The target is a bacterial DUF1844 domain-containing protein: MEHPRIEFDAIRIQTARMMEIYALLKGELEKNAGLGLTDQTRAQLDRAIATIHANMRQLQELLAAFREENSPEAEEARELTEILEAVLQWHNEEGE

The starting nanobody, numbered sequentially along its chain: QVQLQESGGGLVQAGGSLRLSCAGSGRTDDILLVAWFRQAPGKEREFVSSIFYSNNFKVYRDSVKGRFTIARDNAANAVYLQMNSLKPEDTAVYYCAALDLEDGLYYWGQGTQVTVSS

The two are predicted to dock like this:
Amino acid sequence: MEHPRIEFDAIRIQTARMMEIYALLKGELEKNAGLGLTDQTRAQLDRAIATIHANMRQLQELLAAFREENSPEAEEARELTEILEAVLQWHNEEGE
Amino acid sequence: QVQLQESGGGLVQAGGSLRLSCAGSGRTDDILLVAWFRQAPGKEREFVSSIFYSNNFKVYRDSVKGRFTIARDNAANAVYLQMNSLKPEDTAVYYCAALDLEDGLYYWGQGTQVTVSS
């Protein structure tokens, strides 16, 4: 129990950090979708986004190991997985 | 430590609108995002929408896209959820939560009831 909690805490923190990086990179690409990026810079952003996307999918798999009923880790993992999935599927529908 | 208080819930007919507010107090320097979750009786709490604090990046659950809009008022230290074209399946207790960037933990409000009648 105590060892799984320590491991879970590390995964949770990394998930939050990856979501921040993803949101920032994705936001820059969307802001510049019409103008302003060279082909080389766009390709570099696309590769970075793909890497973070793969890392977040790996974190989803690690979170799945903690999804057990009747424990705080399971509920936390489920909630974090839901927002992580929403972030991975994001499309900018509105300005702001 | 951030403290959150929801308001704006109530009873509304299908097709109607409500605006939920999430007022924050305390330190906001480490907030990654504020999210709305909802929980209907007998169901698990589910994600609705979030707004990232660094760049106002917004995400939505598929079933609410085009109907719900999240926005932040930095001066008021508040996050709003504008809910339009409400359906009976939107009936739930709505919670706002702040996700702390440093520890990756949610800090939850107490919830506000939304009831949509047909």

All structures and binding outcomes here were computed rather than measured.

## Round 1: Positions 50, 52 and 55

Three CDR2 replacements came together: serine 50 to tryptophan, phenylalanine 52 to aspartate and asparagine 55 to glycine. Ser50 had grazed the target's Ile83, Phe52 had rested against its Met19, Ala23 and Val87, and Asn55 had hydrogen-bonded to the Ala23 backbone.

The variant was predicted to bind far more weakly than the baseline, the best design so far. No reliable pose emerged, but burying a charge in that hydrophobic patch was plausibly costly.

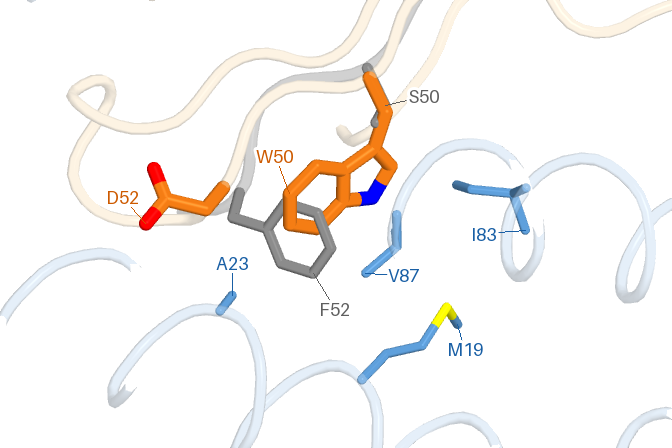
Phe52 to Asp and Ser50 to Trp, overlaid on the earlier pose, with old side chains gray, new ones orange and the target's Met19, Ala23, Ile83 and Val87 blue. Dashes in these pictures mark polar contacts in a single prediction; the text counts only contacts that most of the models share.

## Round 2: Positions 57, 99 and 105

Phenylalanine 57 went to asparagine, leucine 99 to threonine and leucine 105 to valine. On the target, Phe57 had contacted Ala23 and Trp90, Leu99 had brushed Met19 and Leu80, and Leu105 had leaned on Arg12.

Predicted binding was much weaker, with no convincing placement. Shrinking all three side chains may have removed too much packing surface.

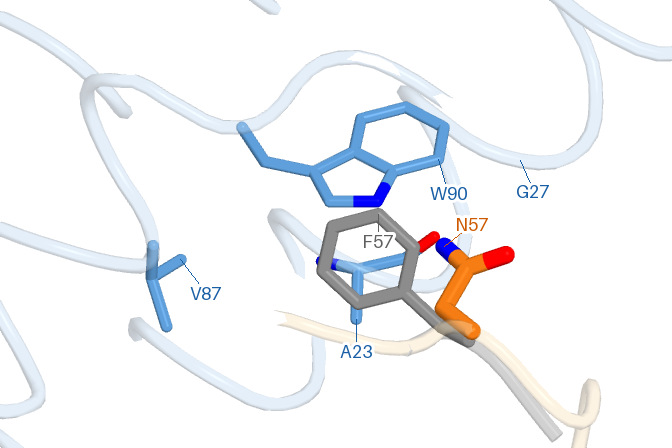
Phe57 to Asn on the earlier pose, near the target's Ala23, Val87 and Trp90.

## Round 3: Positions 56, 57 and 101

This round changed asparagine 56 to glycine, phenylalanine 57 to histidine and leucine 101 to arginine. Asn56 had lacked a steady contact, Phe57 had touched the target's Ala23 and Trp90, and Leu101 had lain against its Ala16 and Glu20.

The design was predicted to bind more tightly and became the baseline. His57 packed and hydrogen-bonded with the target's Trp90, Arg101 formed a salt bridge with its Glu20, and Gly56 stayed uninvolved. The binder's Lys65 also paired with the target's Glu93, while Lys58 and Val59 each lost a contact. Better polar pairing probably helped, though no replacement was tested alone.

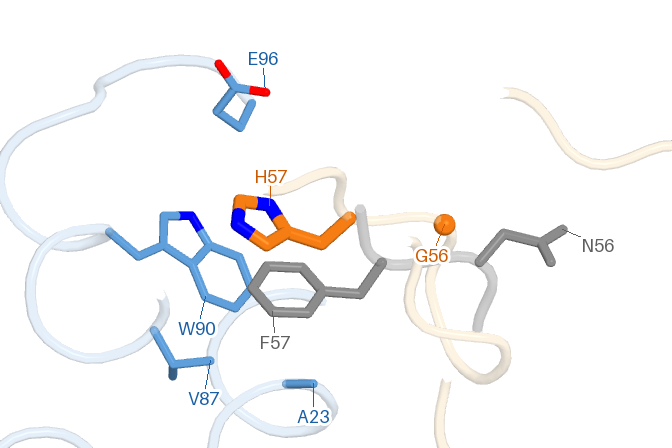
Phe57 to His and Asn56 to Gly, with the target's Ala23, Val87 and Trp90.

## Round 4: Positions 33, 57 and 104

Leucine 33 to tryptophan joined histidine 57 to tryptophan and glycine 104 to isoleucine. Leu33 had sat against the target's Ile83, His57 had engaged its Trp90, and Gly104 had skimmed its Arg12, Ile13 and Ala16.

Far weaker binding was predicted, and the pose was uncertain. Every replacement added bulk, so crowding was a likely cause.

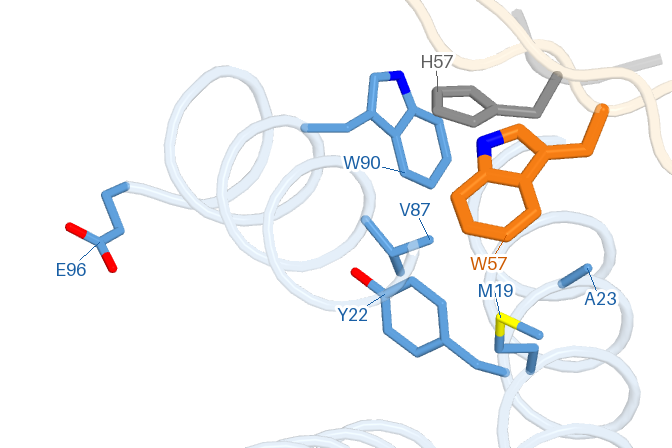
His57 to Trp, with target residues including Tyr22, Val87 and Trp90.

## Round 5: Positions 52, 103 and 104

Next came phenylalanine 52 to leucine, aspartate 103 to phenylalanine and glycine 104 to alanine. Phe52 had covered the target's Met19 patch, Asp103 had made a backbone hydrogen bond with its Arg12, and Gly104 had lightly touched that same region.

This variant was expected to bind much more weakly and lacked a dependable pose. Leucine may have underfilled the patch, or CDR3 may have needed glycine's flexibility.

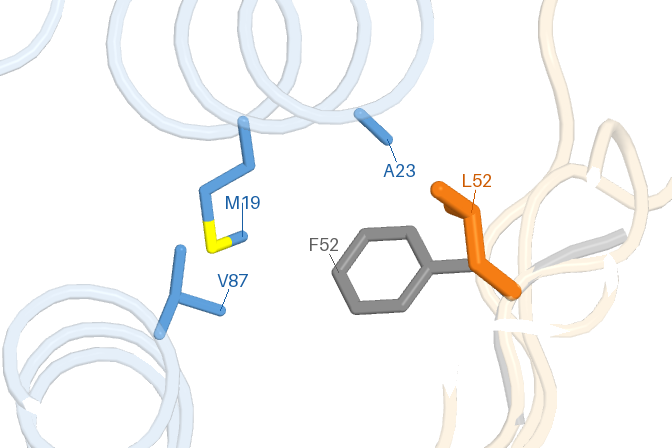
Phe52 to Leu on the earlier pose, facing the target's Met19, Ala23 and Val87.

## Round 6: Position 58

The only replacement was lysine 58 to alanine, at a CDR2 position with no lasting target contact in the baseline.

Predicted binding weakened. Ala58 made no steady contact either, while the binder's Val59 gained packing on the target's Trp90 and Asn55 lost packing on its Ala23. These shifts did not clearly explain the result.

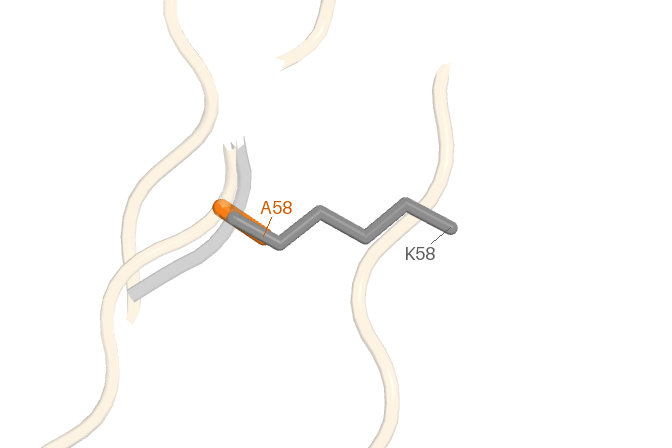
Lys58 to Ala, with no target residue close enough to draw.

## Round 7: Positions 101, 105 and 106

In CDR3, arginine 101 became glutamate, leucine 105 phenylalanine and tyrosine 106 glutamine. Their target partners had been Glu20, Arg12 and Glu79, respectively.

The prediction was for far weaker binding, without a trustworthy pose. Reversing the charge at 101 could have turned a salt bridge into repulsion.

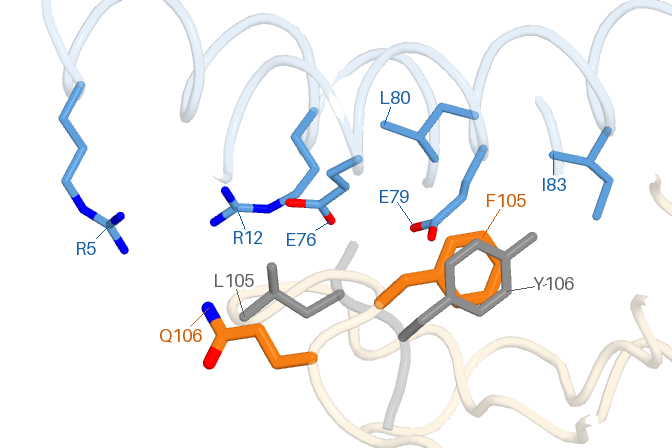
Leu105 to Phe and Tyr106 to Gln, near the target's Arg12, Glu79 and Ile83.

## Round 8: Positions 52, 104 and 106

Phenylalanine 52 to aspartate returned, alongside glycine 104 to asparagine and tyrosine 106 to leucine. Phe52 had occupied the target's Met19 patch, Gly104 had hovered by its Ala16, and Tyr106 had rested on its Glu79.

The combination was predicted to bind much more weakly and could not be placed reliably. Both changes at 52 and 104 echoed earlier losses, leaving the effect of Leu106 unknown.

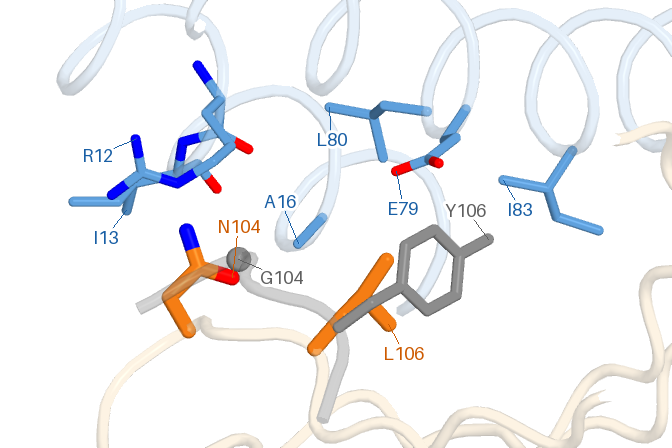
Gly104 to Asn and Tyr106 to Leu on the earlier pose, with the target's Arg12, Ala16, Glu79 and Ile83.

## Round 9: Position 105

Leucine 105, which had packed against the target's Arg12, was changed to tyrosine.

Binding was predicted to be weaker. Tyr105 kept that contact and added a hydrogen bond to the target's Arg5, but the binder's Leu99 and Asn55 lost packing on the target's Leu80 and Ala23. The rigid ring may have gained one bond at the expense of the wider fit.

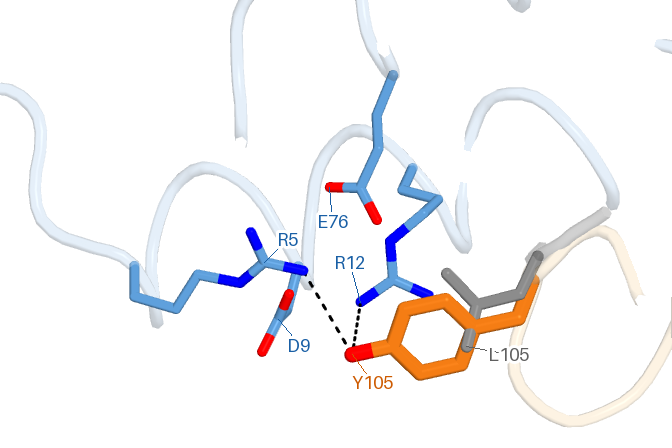
Leu105 to Tyr beside the target's Arg5, Asp9, Arg12 and Glu76.

## Round 10: Positions 32, 103 and 104

The replacements were leucine 32 to isoleucine, aspartate 103 to asparagine and glycine 104 to glutamate. Leu32, in CDR1, had contacted the target's Ala16, Met19 and Glu20, while the other two had lain by its Arg12.

Much weaker binding was predicted, with no credible pose. As in every variant that replaced Gly104, a side chain there may not have fitted.

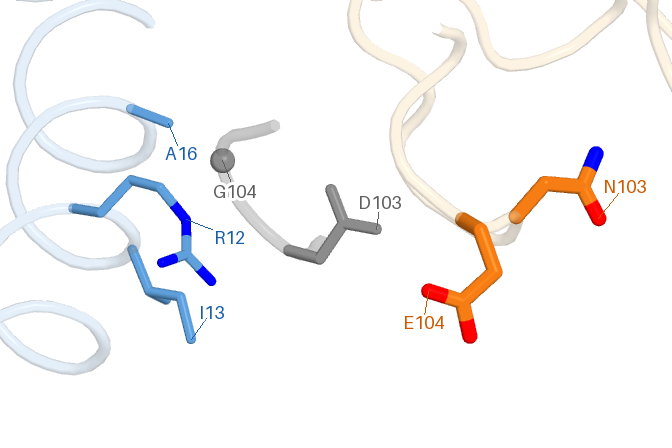
Asp103 to Asn and Gly104 to Glu on the earlier pose, by the target's Arg12, Ile13 and Ala16.

## Round 11: Positions 103, 105 and 106

Aspartate 103 went to threonine, leucine 105 to arginine and tyrosine 106 to leucine. The first two had engaged the target's Arg12, through a backbone hydrogen bond and packing respectively, and Tyr106 had touched its Glu79.

This design was predicted to bind far more tightly and became the baseline. Leu106 reached the target's Ile83 as well as Glu79, and the binder's Phe37 also gained Ile83. Thr103 only brushed the target, while Arg105 packed on its Arg12 despite the like charges of Arg12 and Arg5. Closer hydrophobic packing around Ile83 may have outweighed that repulsion, but the three contributions could not be separated.

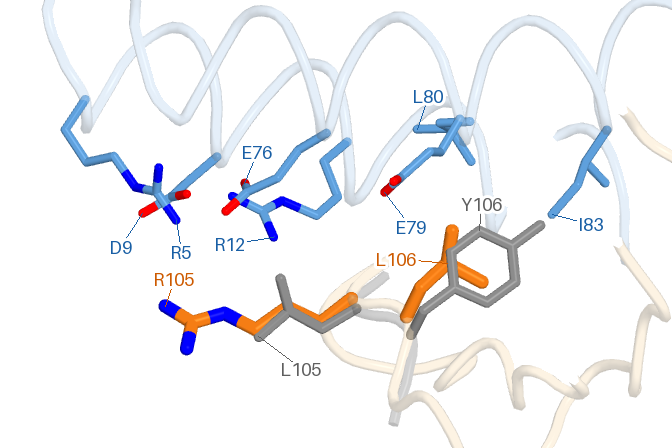
Tyr106 to Leu and Leu105 to Arg, with the target's Arg5, Arg12, Glu79 and Ile83.

## Round 12: Positions 30, 52 and 55

Aspartate 30 to leucine accompanied phenylalanine 52 to glycine and asparagine 55 to threonine. Asp30 had lacked a steady partner, Phe52 had filled the target's Met19 patch, and Asn55 had bonded to its Ala23 backbone.

The variant was predicted to bind more weakly. Neither Leu30 nor Gly52 held a contact, and Thr55 packed on the target's Ala23 without the hydrogen bond. Losing the ring probably left the patch uncovered.

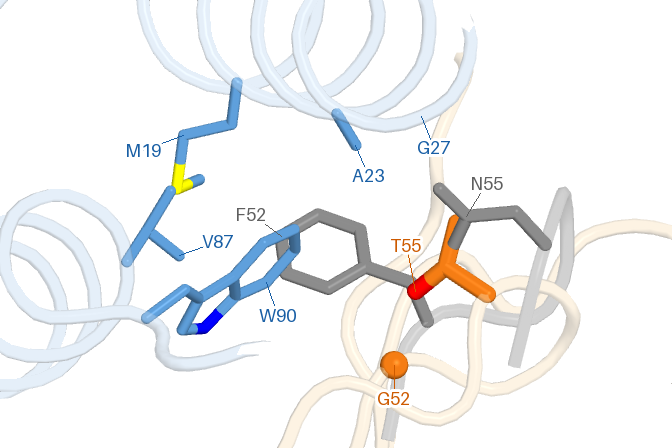
Phe52 to Gly and Asn55 to Thr, opposite the target's Met19, Ala23 and Val87.

## Round 13: Positions 32, 54 and 106

Leucine 32 became glutamine, serine 54 aspartate and leucine 106 alanine. On the target, Leu32 had contacted Ala16 and Glu20, Ser54 had grazed Ala23 and Leu24, and Leu106 had rested on Glu79 and Ile83.

Predicted binding fell. Gln32 hydrogen-bonded to the target's Ala16 backbone, but Asp54 sat near its Glu20, Ala106 hardly reached its partners, and the binder's Glu44 lost a salt bridge with the target's Arg78. Repulsion and thinner packing likely outweighed the gains.

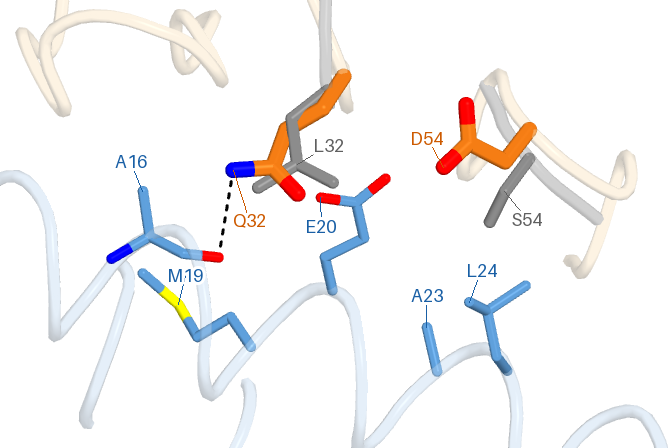
Leu32 to Gln and Ser54 to Asp, near the target's Ala16, Glu20 and Leu24.

## Round 14: Positions 55, 101 and 103

This round combined asparagine 55 to serine, arginine 101 to asparagine and threonine 103 to glycine. Asn55 had bonded to the target's Ala23, Arg101 had paired with its Glu20, and Thr103 had skimmed its Arg12 and Ile13.

Weaker binding was predicted. Gly103 made a backbone hydrogen bond with the target's Arg12, but the shorter Ser55 and Asn101 gave up a hydrogen bond and a salt bridge, probably the greater cost.

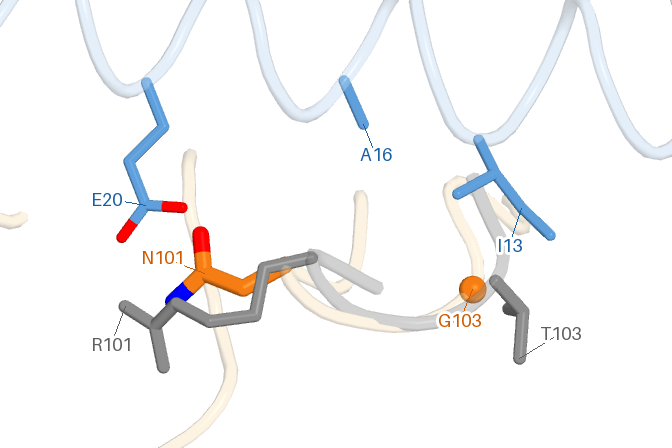
Thr103 to Gly and Arg101 to Asn, with the target's Ile13, Ala16 and Glu20.

## Round 15: Positions 52, 58 and 102

Phenylalanine 52 to glycine and lysine 58 to alanine were joined by glutamate 102 to aspartate. Phe52 had spanned the target's Met19, Ala23 and Val87, Lys58 had made no steady contact, and Glu102 had brushed the target's Ile13.

The design was expected to bind far more weakly. Ala58 and Asp102 touched no more than their predecessors, Gly52 lost the patch, and the binder's Asn55 lost its hydrogen bond. The missing ring probably compounded the cost of Ala58 seen in round 6.

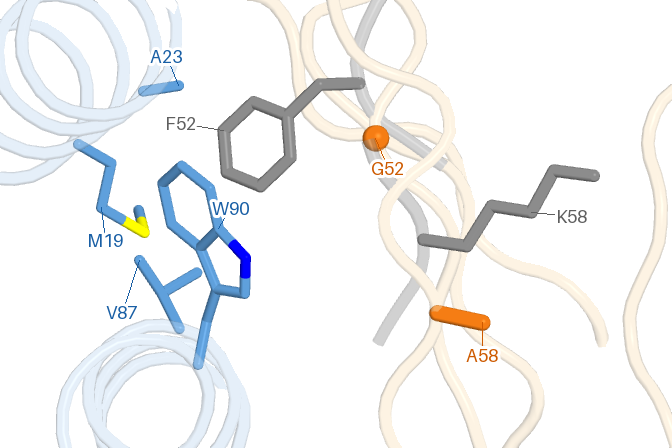
Phe52 to Gly and Lys58 to Ala, with the target's Met19, Ala23, Val87 and Trp90.

## Round 16: Position 59

Valine 59, a CDR2 residue resting on the target's Ala86, was changed to serine.

The variant was predicted to bind more tightly and became the baseline. Ser59 made only glancing contact, but the binder's Phe52 gained the target's Trp90 and Leu32 regained its Met19, although Leu106 lost Glu79. The binder's Asp62 also no longer sat near the target's like-charged Glu93. The smaller side chain may have let its neighbors settle better.

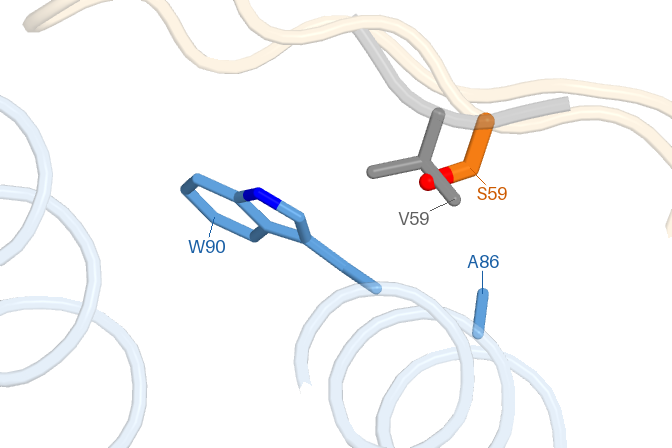
Val59 to Ser beside the target's Ala86 and Trp90.

## Round 17: Position 103

Threonine 103, whose backbone hydrogen-bonded to the target's Arg12 in this baseline, became serine.

Predicted binding was essentially unchanged, so Thr103 stayed. Serine kept the backbone bond, suggesting that threonine's methyl group mattered little.

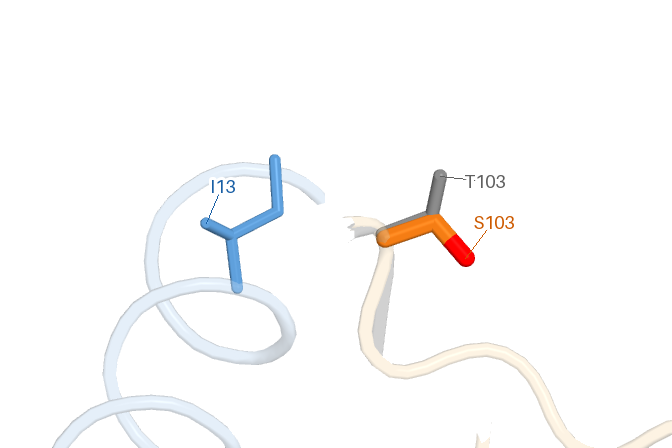
Thr103 to Ser near the target's Ile13.

## What the predictions favored

The best design came from round 16, carrying Gly56, His57, Ser59, Arg101, Thr103, Arg105 and Leu106. It had a confidently modelled interface and was predicted to bind far more tightly than the start.

Its sequence: QVQLQESGGGLVQAGGSLRLSCAGSGRTDDILLVAWFRQAPGKEREFVSSIFYSNGHKSYRDSVKGRFTIARDNAANAVYLQMNSLKPEDTAVYYCAALDRETGRLYWGQGTQVTVSS

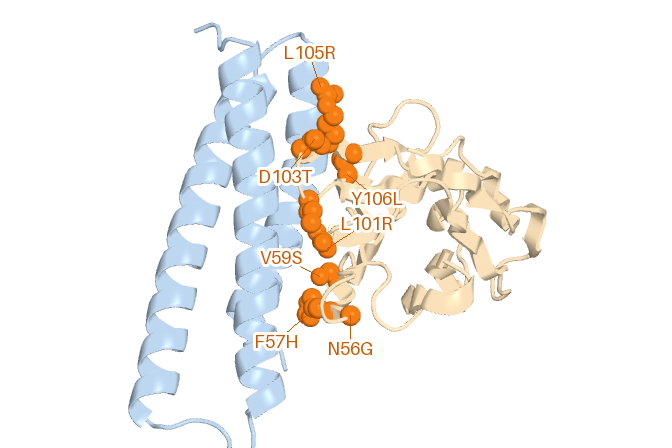
The final complex, with the target pale blue, the binder pale orange and side chains that differ from the start as orange spheres.

The predictions favored hydrophobic coverage of the target's helices. The binder's Phe52 covered Met19, Ala23, Val87 and Trp90, with Leu32 also on Met19 and His57 on Trp90. Its Leu33, Ala35, Phe37, Phe47 and Leu106 surrounded the target's Ile83.

Polar partners completed the modelled interface. The binder's Arg101, Glu44, Arg45 and Lys65 formed salt bridges with the target's Glu20, Arg78, Glu79 and Glu93, respectively, and Asn55 bonded to the target's Ala23 backbone.

Single replacements in the binder favored serine over valine at 59, lysine over alanine at 58 and leucine over tyrosine at 105, with serine or threonine equally acceptable at 103. Arg105 was supported only in combination. Although the evidence came from grouped changes, the predictions argued against replacing the binder's Phe52 or Gly104, or placing an acidic side chain near the target's Glu20.